# Nanobody substitutions against a ribonuclease P protein

The target is the ribonuclease P protein component from Candidatus Curtissbacteria: MLPSKSRLKTSFFRSESKKYKKRVWGKNIVLSFEKGSGQLKAGVVVSKKIAALATRRNRIKRMIYESLRGYQDKLNGDLVIIVKEDLADLKKAEVEKILQPLLKKLI

The starting binder is a 117-residue nanobody (VHH): QVQLQESGGGLVQPGGSLRLSCAASGSDFEVLIMGWYRQAPGKQRELVAAILGDSMIYYADSVKGRFTISRDNAKNTVYLQMNSLKPEDTAVYYCTAEDLLRNKLYWGQGTQVTVSS

Here is the predicted structure of the unmutated complex.
Amino acid sequence: MLPSKSRLKTSFFRSESKKYKKRVWGKNIVLSFEKGSGQLKAGVVVSKKIAALATRRNRIKRMIYESLRGYQDKLNGDLVIIVKEDLADLKKAEVEKILQPLLKKLI
Amino acid sequence: QVQLQESGGGLVQPGGSLRLSCAASGSDFEVLIMGWYRQAPGKQRELVAAILGDSMIYYADSVKGRFTISRDNAKNTVYLQMNSLKPEDTAVYYCTAEDLLRNKLYWGQGTQVTVSS
């Protein structure tokens, strides 16, 4: 499981050009990735608009972070995952099936 | 379109505290990277702090331990609590919002912070 407290690099927080961040659009999830050196750092955004209860948002984040474990050695850089639908009723395996094809586009 | 309204700047003595606020409108606030840049006279502007979501936070080394960024999603507002202020913190502070879904960066008009005896 990736650390949930990962710090994104300064360049990720300062982007005035989309050529520095690659975006991958899925039905339920958008990935924003900035390739860099070092280990994969990741953050997950689930707004109250998507899931009003904090317990649901935390479950979604947990399943997504767990799905990233296999990519720590395959992706180097900063990844933000923006959740577009309430996924809290899905099983972890179903979340992995949603994420895997999107993550493969970043490799 | 995102519009940003800053407030809270002013004159303060060294060692003092000040809290900047920035209200955002026009987009889903929770998916914005909210941030604060500053520009001192004759210097390049620099990123001071940024926050995405509830736990992805950046601070410049020069302000770590003294400044705290936070957000209130119910009010669509980001705050910068500035403690232990030094004359070197004197600058115009700009609120920023980056909309990752639209790949756009928005700037406020800036608020002056002056740390002087």

The site covers a set of target strands and their neighboring loops. At the start, binder L52 in CDR2 and L100 and L101 in CDR3 cover a hydrophobic patch formed by target W25, V30, V45, V80 and I82. Binder I33, L47, A50 and Y58 gather around target F13, while binder R45, D54 and E98 form salt bridges with target E16, K61 and K21, respectively. Numbering is sequential along each chain and follows no antibody scheme.

All structures and outcomes here are computed, and none comes from an experiment. Each variant is built on the running best, initially the starting binder, and its substitutions carry forward only where stated.

1. The substitutions are L to N at position 101 and R to E at position 102, both in CDR3. L101 rests against target W25, V30 and I82 and makes a backbone hydrogen bond to target R23, which R102 only grazes. The prediction is that the pair may render the binder less potent than the running best. N101 merely brushes target W25, V30 and K84, and E102 has no lasting partner. A small polar amide probably covers this patch poorly, though the charge reversal may also contribute.

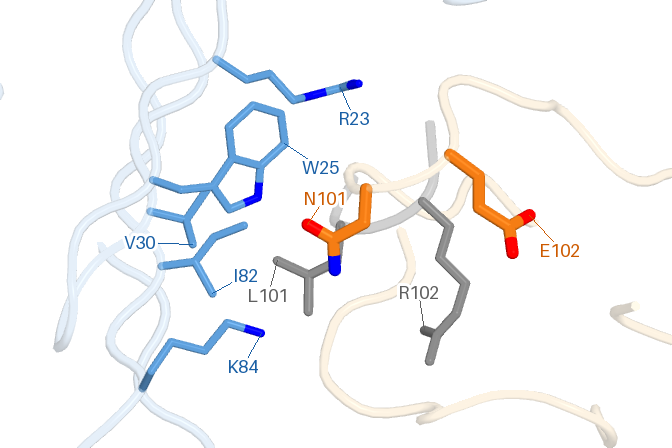
Binder L to N at position 101 and R to E at position 102 are shown near target R23, W25, V30 and I82, with old side chains gray, new ones orange and target residues blue. Throughout, dashed lines are the polar contacts of just the one model drawn; a bond that most other predictions lack is treated as absent in the text.

2. This variant has M to I at position 56 in CDR2 and L to P at position 100 in CDR3. M56 lies against target G43, while L100 contacts target K21 and I82 and hydrogen bonds through its backbone to target R23. With these substitutions, the complex is predicted to form less readily. I56 reaches target L8 as well as G43, but P100 keeps only target I82. Proline's reduced reach may outweigh the gains, which include binder V31 meeting target V45 and binder Y37 bonding to the backbone of target F13.

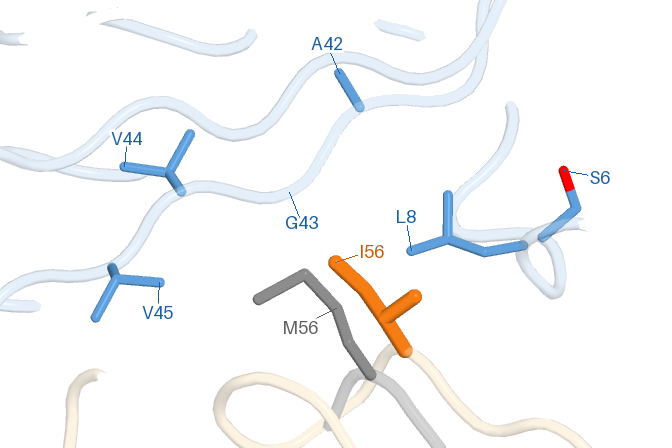
Binder M to I at position 56 is shown with target L8, A42, G43 and V45.

3. Here E to S at position 30 in CDR1 accompanies L to K at position 101. E30 sits against target S47 and K48 and hydrogen bonds to the K48 backbone, and L101 covers target W25, V30 and I82. Compared with the running best, this binder shows a large loss of predicted affinity. It has no reliable pose from which to read contacts. Placing a charge on the hydrophobic patch is a plausible cost, as is losing the hold on the target loop.

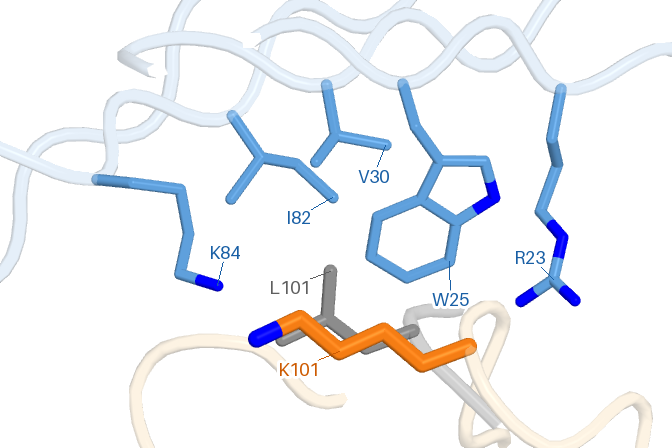
Binder L to K at position 101 is shown near target W25, V30 and I82, with the variant laid onto the earlier design's pose.

4. The binder takes V to T at position 31 in CDR1 and G to T at position 53 in CDR2. V31 lightly touches target V45 and I82, and G53 has no consistent contact. The computed effect on binding is essentially nothing. T31 keeps the same light contacts, T53 grazes target V45, and binder D28 gains a hydrogen bond to target S47. Threonine resembles valine in size and branching, which may explain the tolerance at position 31.

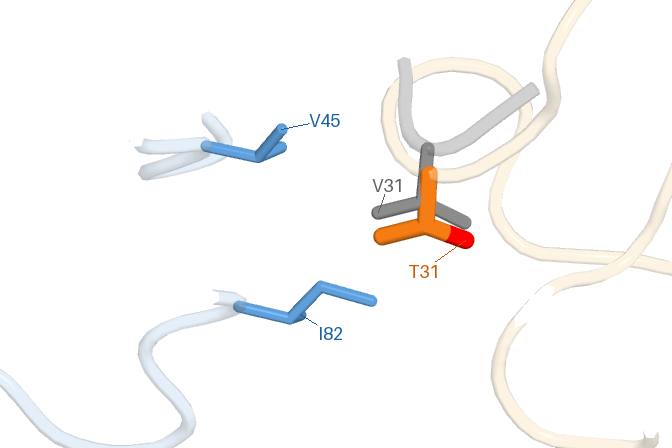
Binder V to T at position 31 is shown with target V45 and I82.

5. The substitutions are D to K at position 54 in CDR2 and L to E at position 100. D54 forms a salt bridge with target K61, and L100 lies against target K21 and I82. Modelling suggests that they may render the binder far less potent. No dependable pose emerges. Lysine could repel target K61, and glutamate is likely a poor partner for target I82, but the two effects cannot be separated.

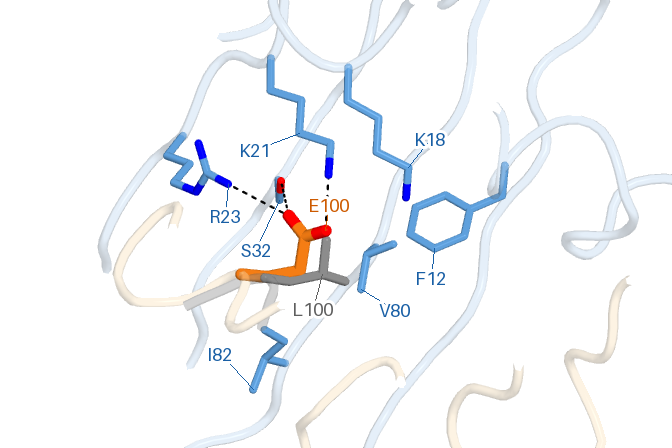
Binder L to E at position 100 is shown with target K21, R23, V80 and I82.

6. This variant pairs G to T at position 53 with Y to K at position 58, both in CDR2. G53 has no regular partner, while Y58 rests on target T10 and F13. The complex is expected to form about as readily as that of the running best. The pose shifts, with K58 keeping target F13 and forming salt bridges to target E34 and D78, and T53 staying free. Binder V31 gains target V45, while binder A50 loses target F13. The new charge pairing may roughly balance the packing given up.

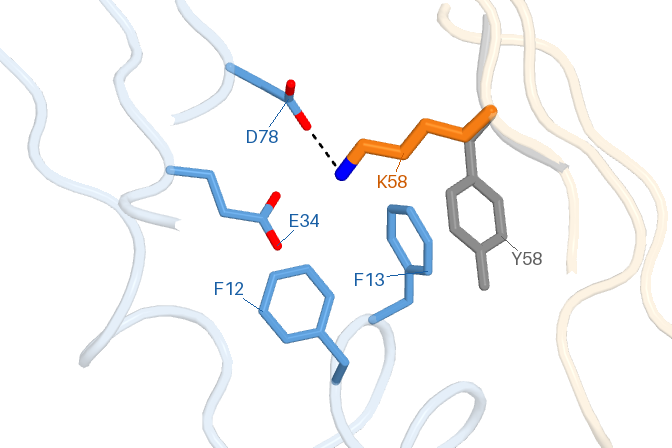
Binder Y to K at position 58 is shown near target F13, E34 and D78, with the old binder laid onto the new pose.

7. Here S to R at position 55 in CDR2 accompanies L to Q at position 105 in CDR3. S55 makes no persistent contact, and L105 skims target S15. This binder shows essentially no change in predicted affinity. Q105 hydrogen bonds to target K18, but R55 sits near the like charge of target K5, and binder I33 loses target F12. These gains and costs may cancel.

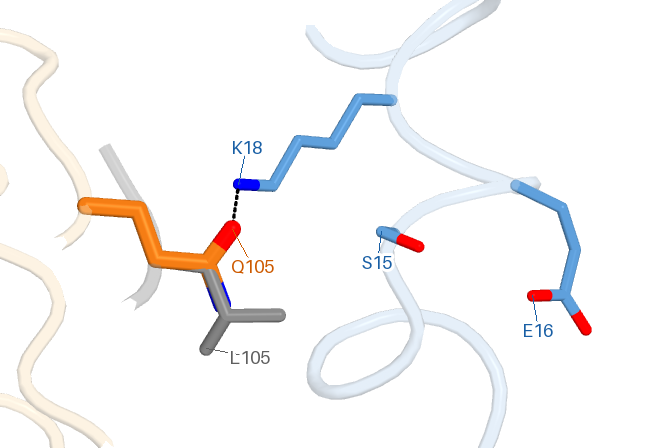
Binder L to Q at position 105 is shown with target S15, E16 and K18.

8. The binder takes D to N at position 28 in CDR1 and D to L at position 54. D28 grazes target S47 and K49, and D54 pairs with target K61. The variant's predicted effect is to reduce binding. N28 only brushes target K49, and L54 finds no stable contact. The lost salt bridge is a likely cause, although both substitutions remove a negative charge near a target lysine.

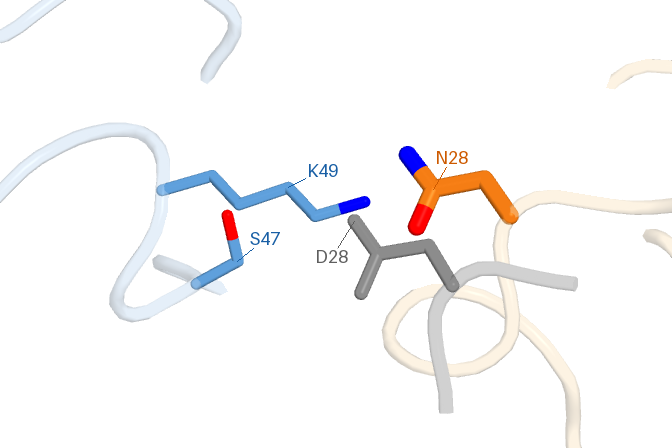
Binder D to N at position 28 is shown with target S47 and K49.

9. The substitutions are G to T at position 53 and L to F at position 105. G53 has no settled contact, and L105 lightly touches target S15. By prediction, the pair may render the binder more potent than the running best. T53 just reaches target V45 and F105 has no lasting partner, so the contacts do not explain the gain. T53 also appears in the neutral variants 4 and 6, which hints at a role for F105 without isolating it. Both substitutions carry forward into the new running best.

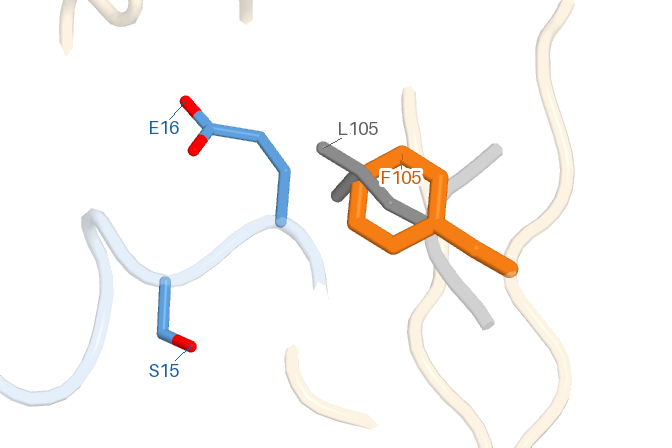
Binder L to F at position 105 is shown with target S15 and E16.

10. This variant has I to P at position 57 and Y to L at position 58, both in CDR2. I57 skims target R7 and F13, and Y58 leans on target F13. If the binder takes both, the complex is predicted to form less readily. Neither new residue stays in contact with the target. Leucine apparently replaces neither tyrosine's packing nor lysine's charge pairing, and proline may strain the local backbone.

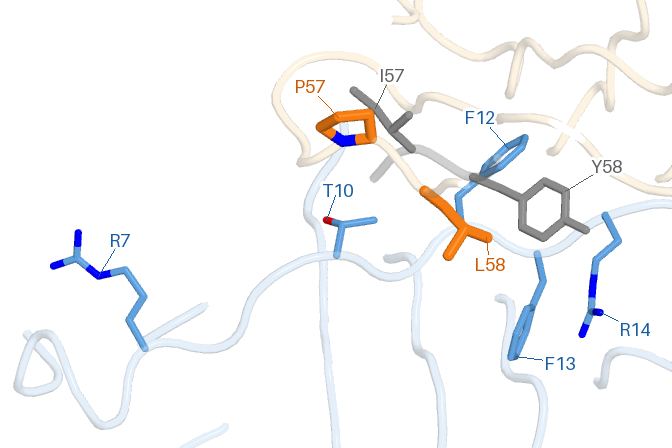
Binder I to P at position 57 and Y to L at position 58 are shown with target R7, T10 and F13.

11. Here D to N at position 28 accompanies L to M at position 52. D28 lightly touches target S47 and K49, while L52 sits on target V45 and V80. Against the running best, this binder shows a large loss of computed affinity. Its placement is too uncertain to give contacts. Flexible methionine may fit the valines less well than a branched side chain does, but N28, also present in variant 8, could share the cost.

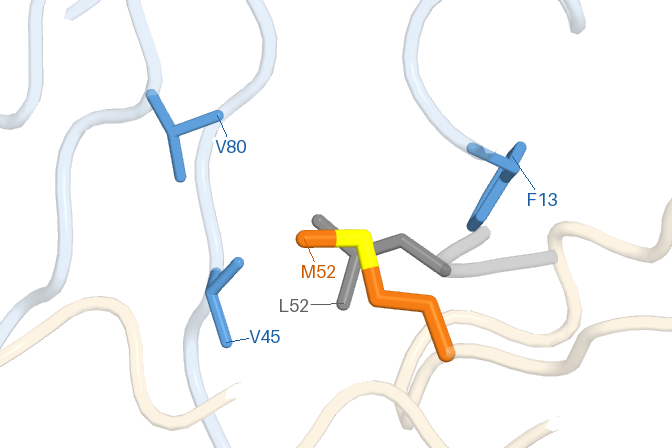
Binder L to M at position 52 is shown with target F13, V45 and V80.

12. The binder takes E to Y at position 30 and L to F at position 52. E30 contacts target S47 and hydrogen bonds to the backbone of target K48, and L52 covers target V45 and V80. The modelled effect is to reduce binding sharply. Y30 keeps target S47 but loses the hydrogen bond, while F52 keeps both valines and adds target F12 and F13. Binder V31 and T53 settle against target I82 and V45, respectively, but binder L100 loses I82. The larger ring may disturb the fit despite the added packing, and the missing hydrogen bond may also matter.

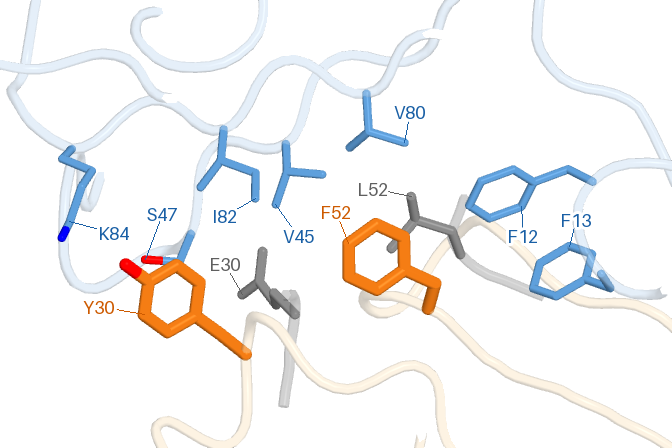
Binder L to F at position 52 and E to Y at position 30 are shown with target F12, F13, V45, S47 and V80.

13. The substitutions are S to D at position 55 and L to P at position 100. S55 grazes target S6 and R7, and L100 rests on target I82. The computed result is that they may render the binder less potent. D55 only brushes target K5, and P100 makes a backbone hydrogen bond to target R23 but gives up I82. Binder Y37 also bonds to the backbone of target F13. As in variant 2, proline packs less extensively than leucine, which may outweigh the added hydrogen bonding.

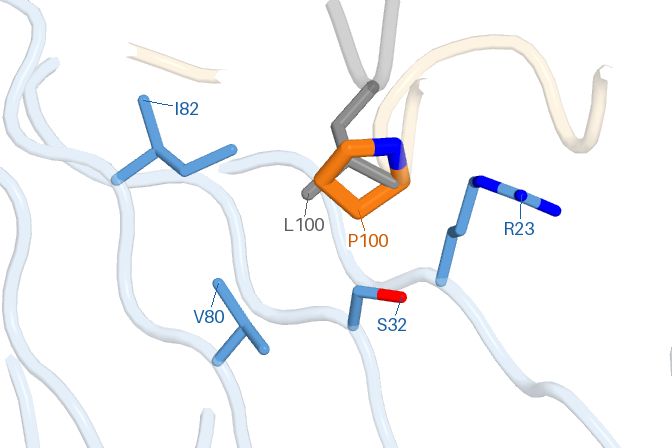
Binder L to P at position 100 is shown with target R23, S32, V80 and I82.

14. This variant pairs E to A at position 30 with Y to N at position 58. E30 touches target S47 and bonds to the backbone of target K48, while Y58 lies against target F13. With this pair, the complex is expected to form less readily. A30 retains target S47 without the hydrogen bond, and N58 retains target F13 and hydrogen bonds to target T10. Losing the bond to the loop is a plausible cause, though removing the aromatic ring could contribute.

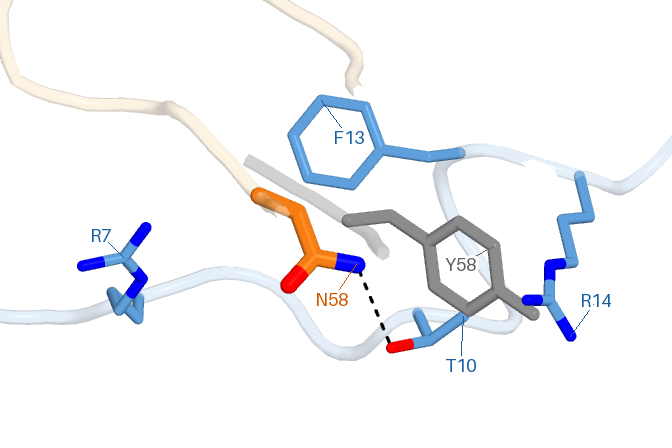
Binder Y to N at position 58 is shown with target R7, T10, F13 and R14.

15. Here V to T at position 31 accompanies Y to K at position 58. V31 skims target I82, and Y58 rests on target F13. Compared with the running best, this binder shows a gain in predicted affinity. The pose shifts, T31 settles onto target I82, and K58 forms salt bridges with target E34 and D78. Binder M56 gains target A42, and binder L100 gains packing with target R23 and a backbone hydrogen bond to target W25. Binder I33 and L47 release target F12 and F13, respectively. Closer engagement of the strands probably repays that loss. Each substitution appears in an earlier neutral variant, so the benefit may depend on their combination or on F105. Both carry forward into the new running best.

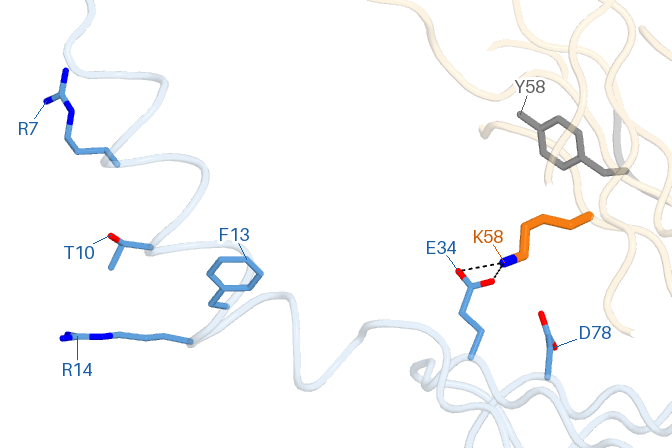
Binder Y to K at position 58 is shown with target T10, F13, E34 and D78.

16. The binder takes L to I at position 52 and S to R at position 55. L52 sits on target V45 and V80, and S55 now grazes target K41. The variant does essentially nothing to predicted binding. In a shifted pose, I52 keeps both valines, R55 hydrogen bonds to target Y65, and binder K58 adds packing against target D78. Isoleucine is probably tolerated because it is branched, aliphatic and the same size as leucine.

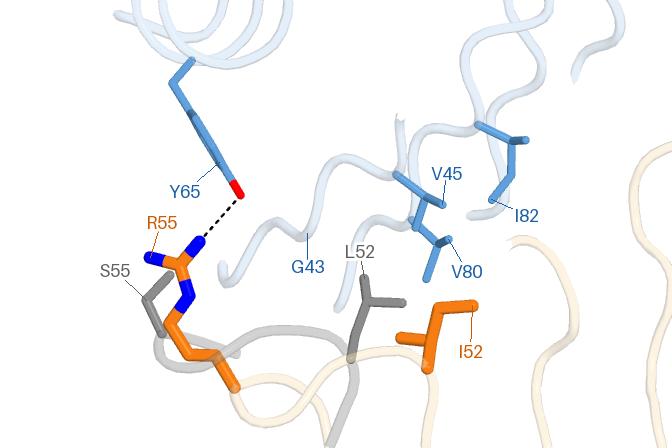
Binder L to I at position 52 and S to R at position 55 are shown with target V45, Y65 and V80.

17. The substitutions are D to E at position 28 and K to H at position 58. D28 hydrogen bonds to target S47, and K58 pairs with target E34 and D78. The prediction is that they may render the binder less potent. The pose moves, E28 only brushes target K49, and H58 has no consistent partner. Binder F105 gains target E16, but binder M56 loses target A42, and binder L100 loses its packing with target R23 and its bond to target W25. Histidine, shorter and mostly neutral, probably cannot sustain the salt bridges, and glutamate may be too long to bond with target S47.

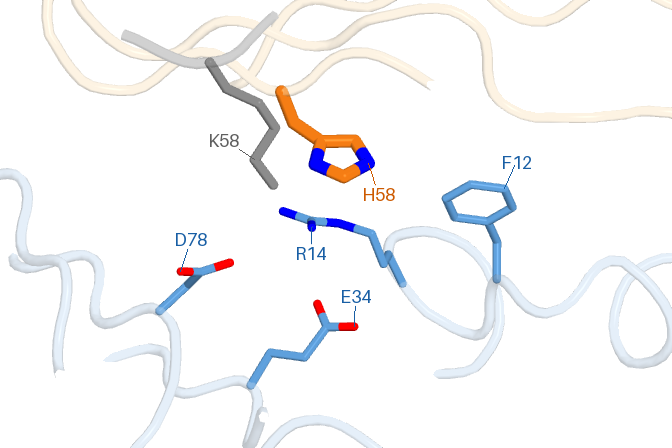
Binder K to H at position 58 is shown with target F12, R14, E34 and D78.

The overall best design is variant 15: QVQLQESGGGLVQPGGSLRLSCAASGSDFETLIMGWYRQAPGKQRELVAAILTDSMIKYADSVKGRFTISRDNAKNTVYLQMNSLKPEDTAVYYCTAEDLLRNKFYWGQGTQVTVSS

It carries V to T at position 31, G to T at position 53, Y to K at position 58 and L to F at position 105. Its predicted binding is far better than that of the starting binder, and its modelled interface is moderately confident.

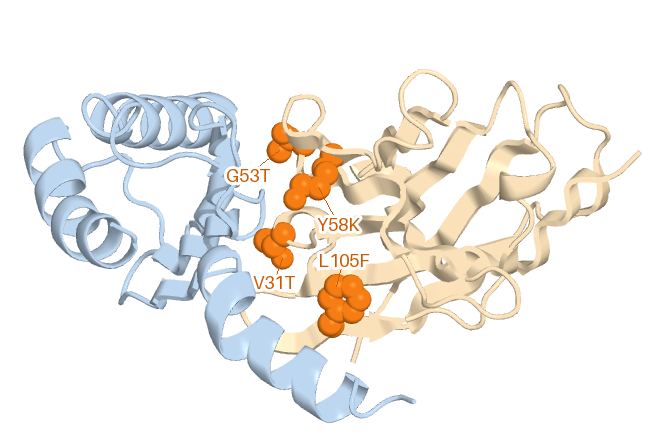
The whole final complex is shown with the target pale blue, the binder pale orange and the side chains that differ from the start as orange spheres.

Against this target, the predictions favor aliphatic side chains on the strands. That means leucine or isoleucine at binder position 52 for target V45 and V80, leucine at 100 for target R23, S32 and V80, and leucine at 101 for target V30, I82 and K84. Binder T31 adds packing on target I82, and binder M56 lies along target K41 to G43.

Around this core, the favored design pairs binder K58 with target E34 and D78, and binder E98 with target K21 and R23, while binder N103 meets target R23 and W25. It keeps the acidic binder residues D28 and E30 beside the lysine-rich target loop at S47. It also retains binder D54, T53 and F105, although none has a clear role in the final contacts.

The predictions disfavor variants with asparagine or lysine at binder position 101, proline or glutamate at 100, methionine or phenylalanine at 52, or leucine, asparagine or histidine at 58. The same holds for every variant that replaces binder D28, E30 or D54. Because all substitutions come in pairs, each of these single-position preferences remains an inference.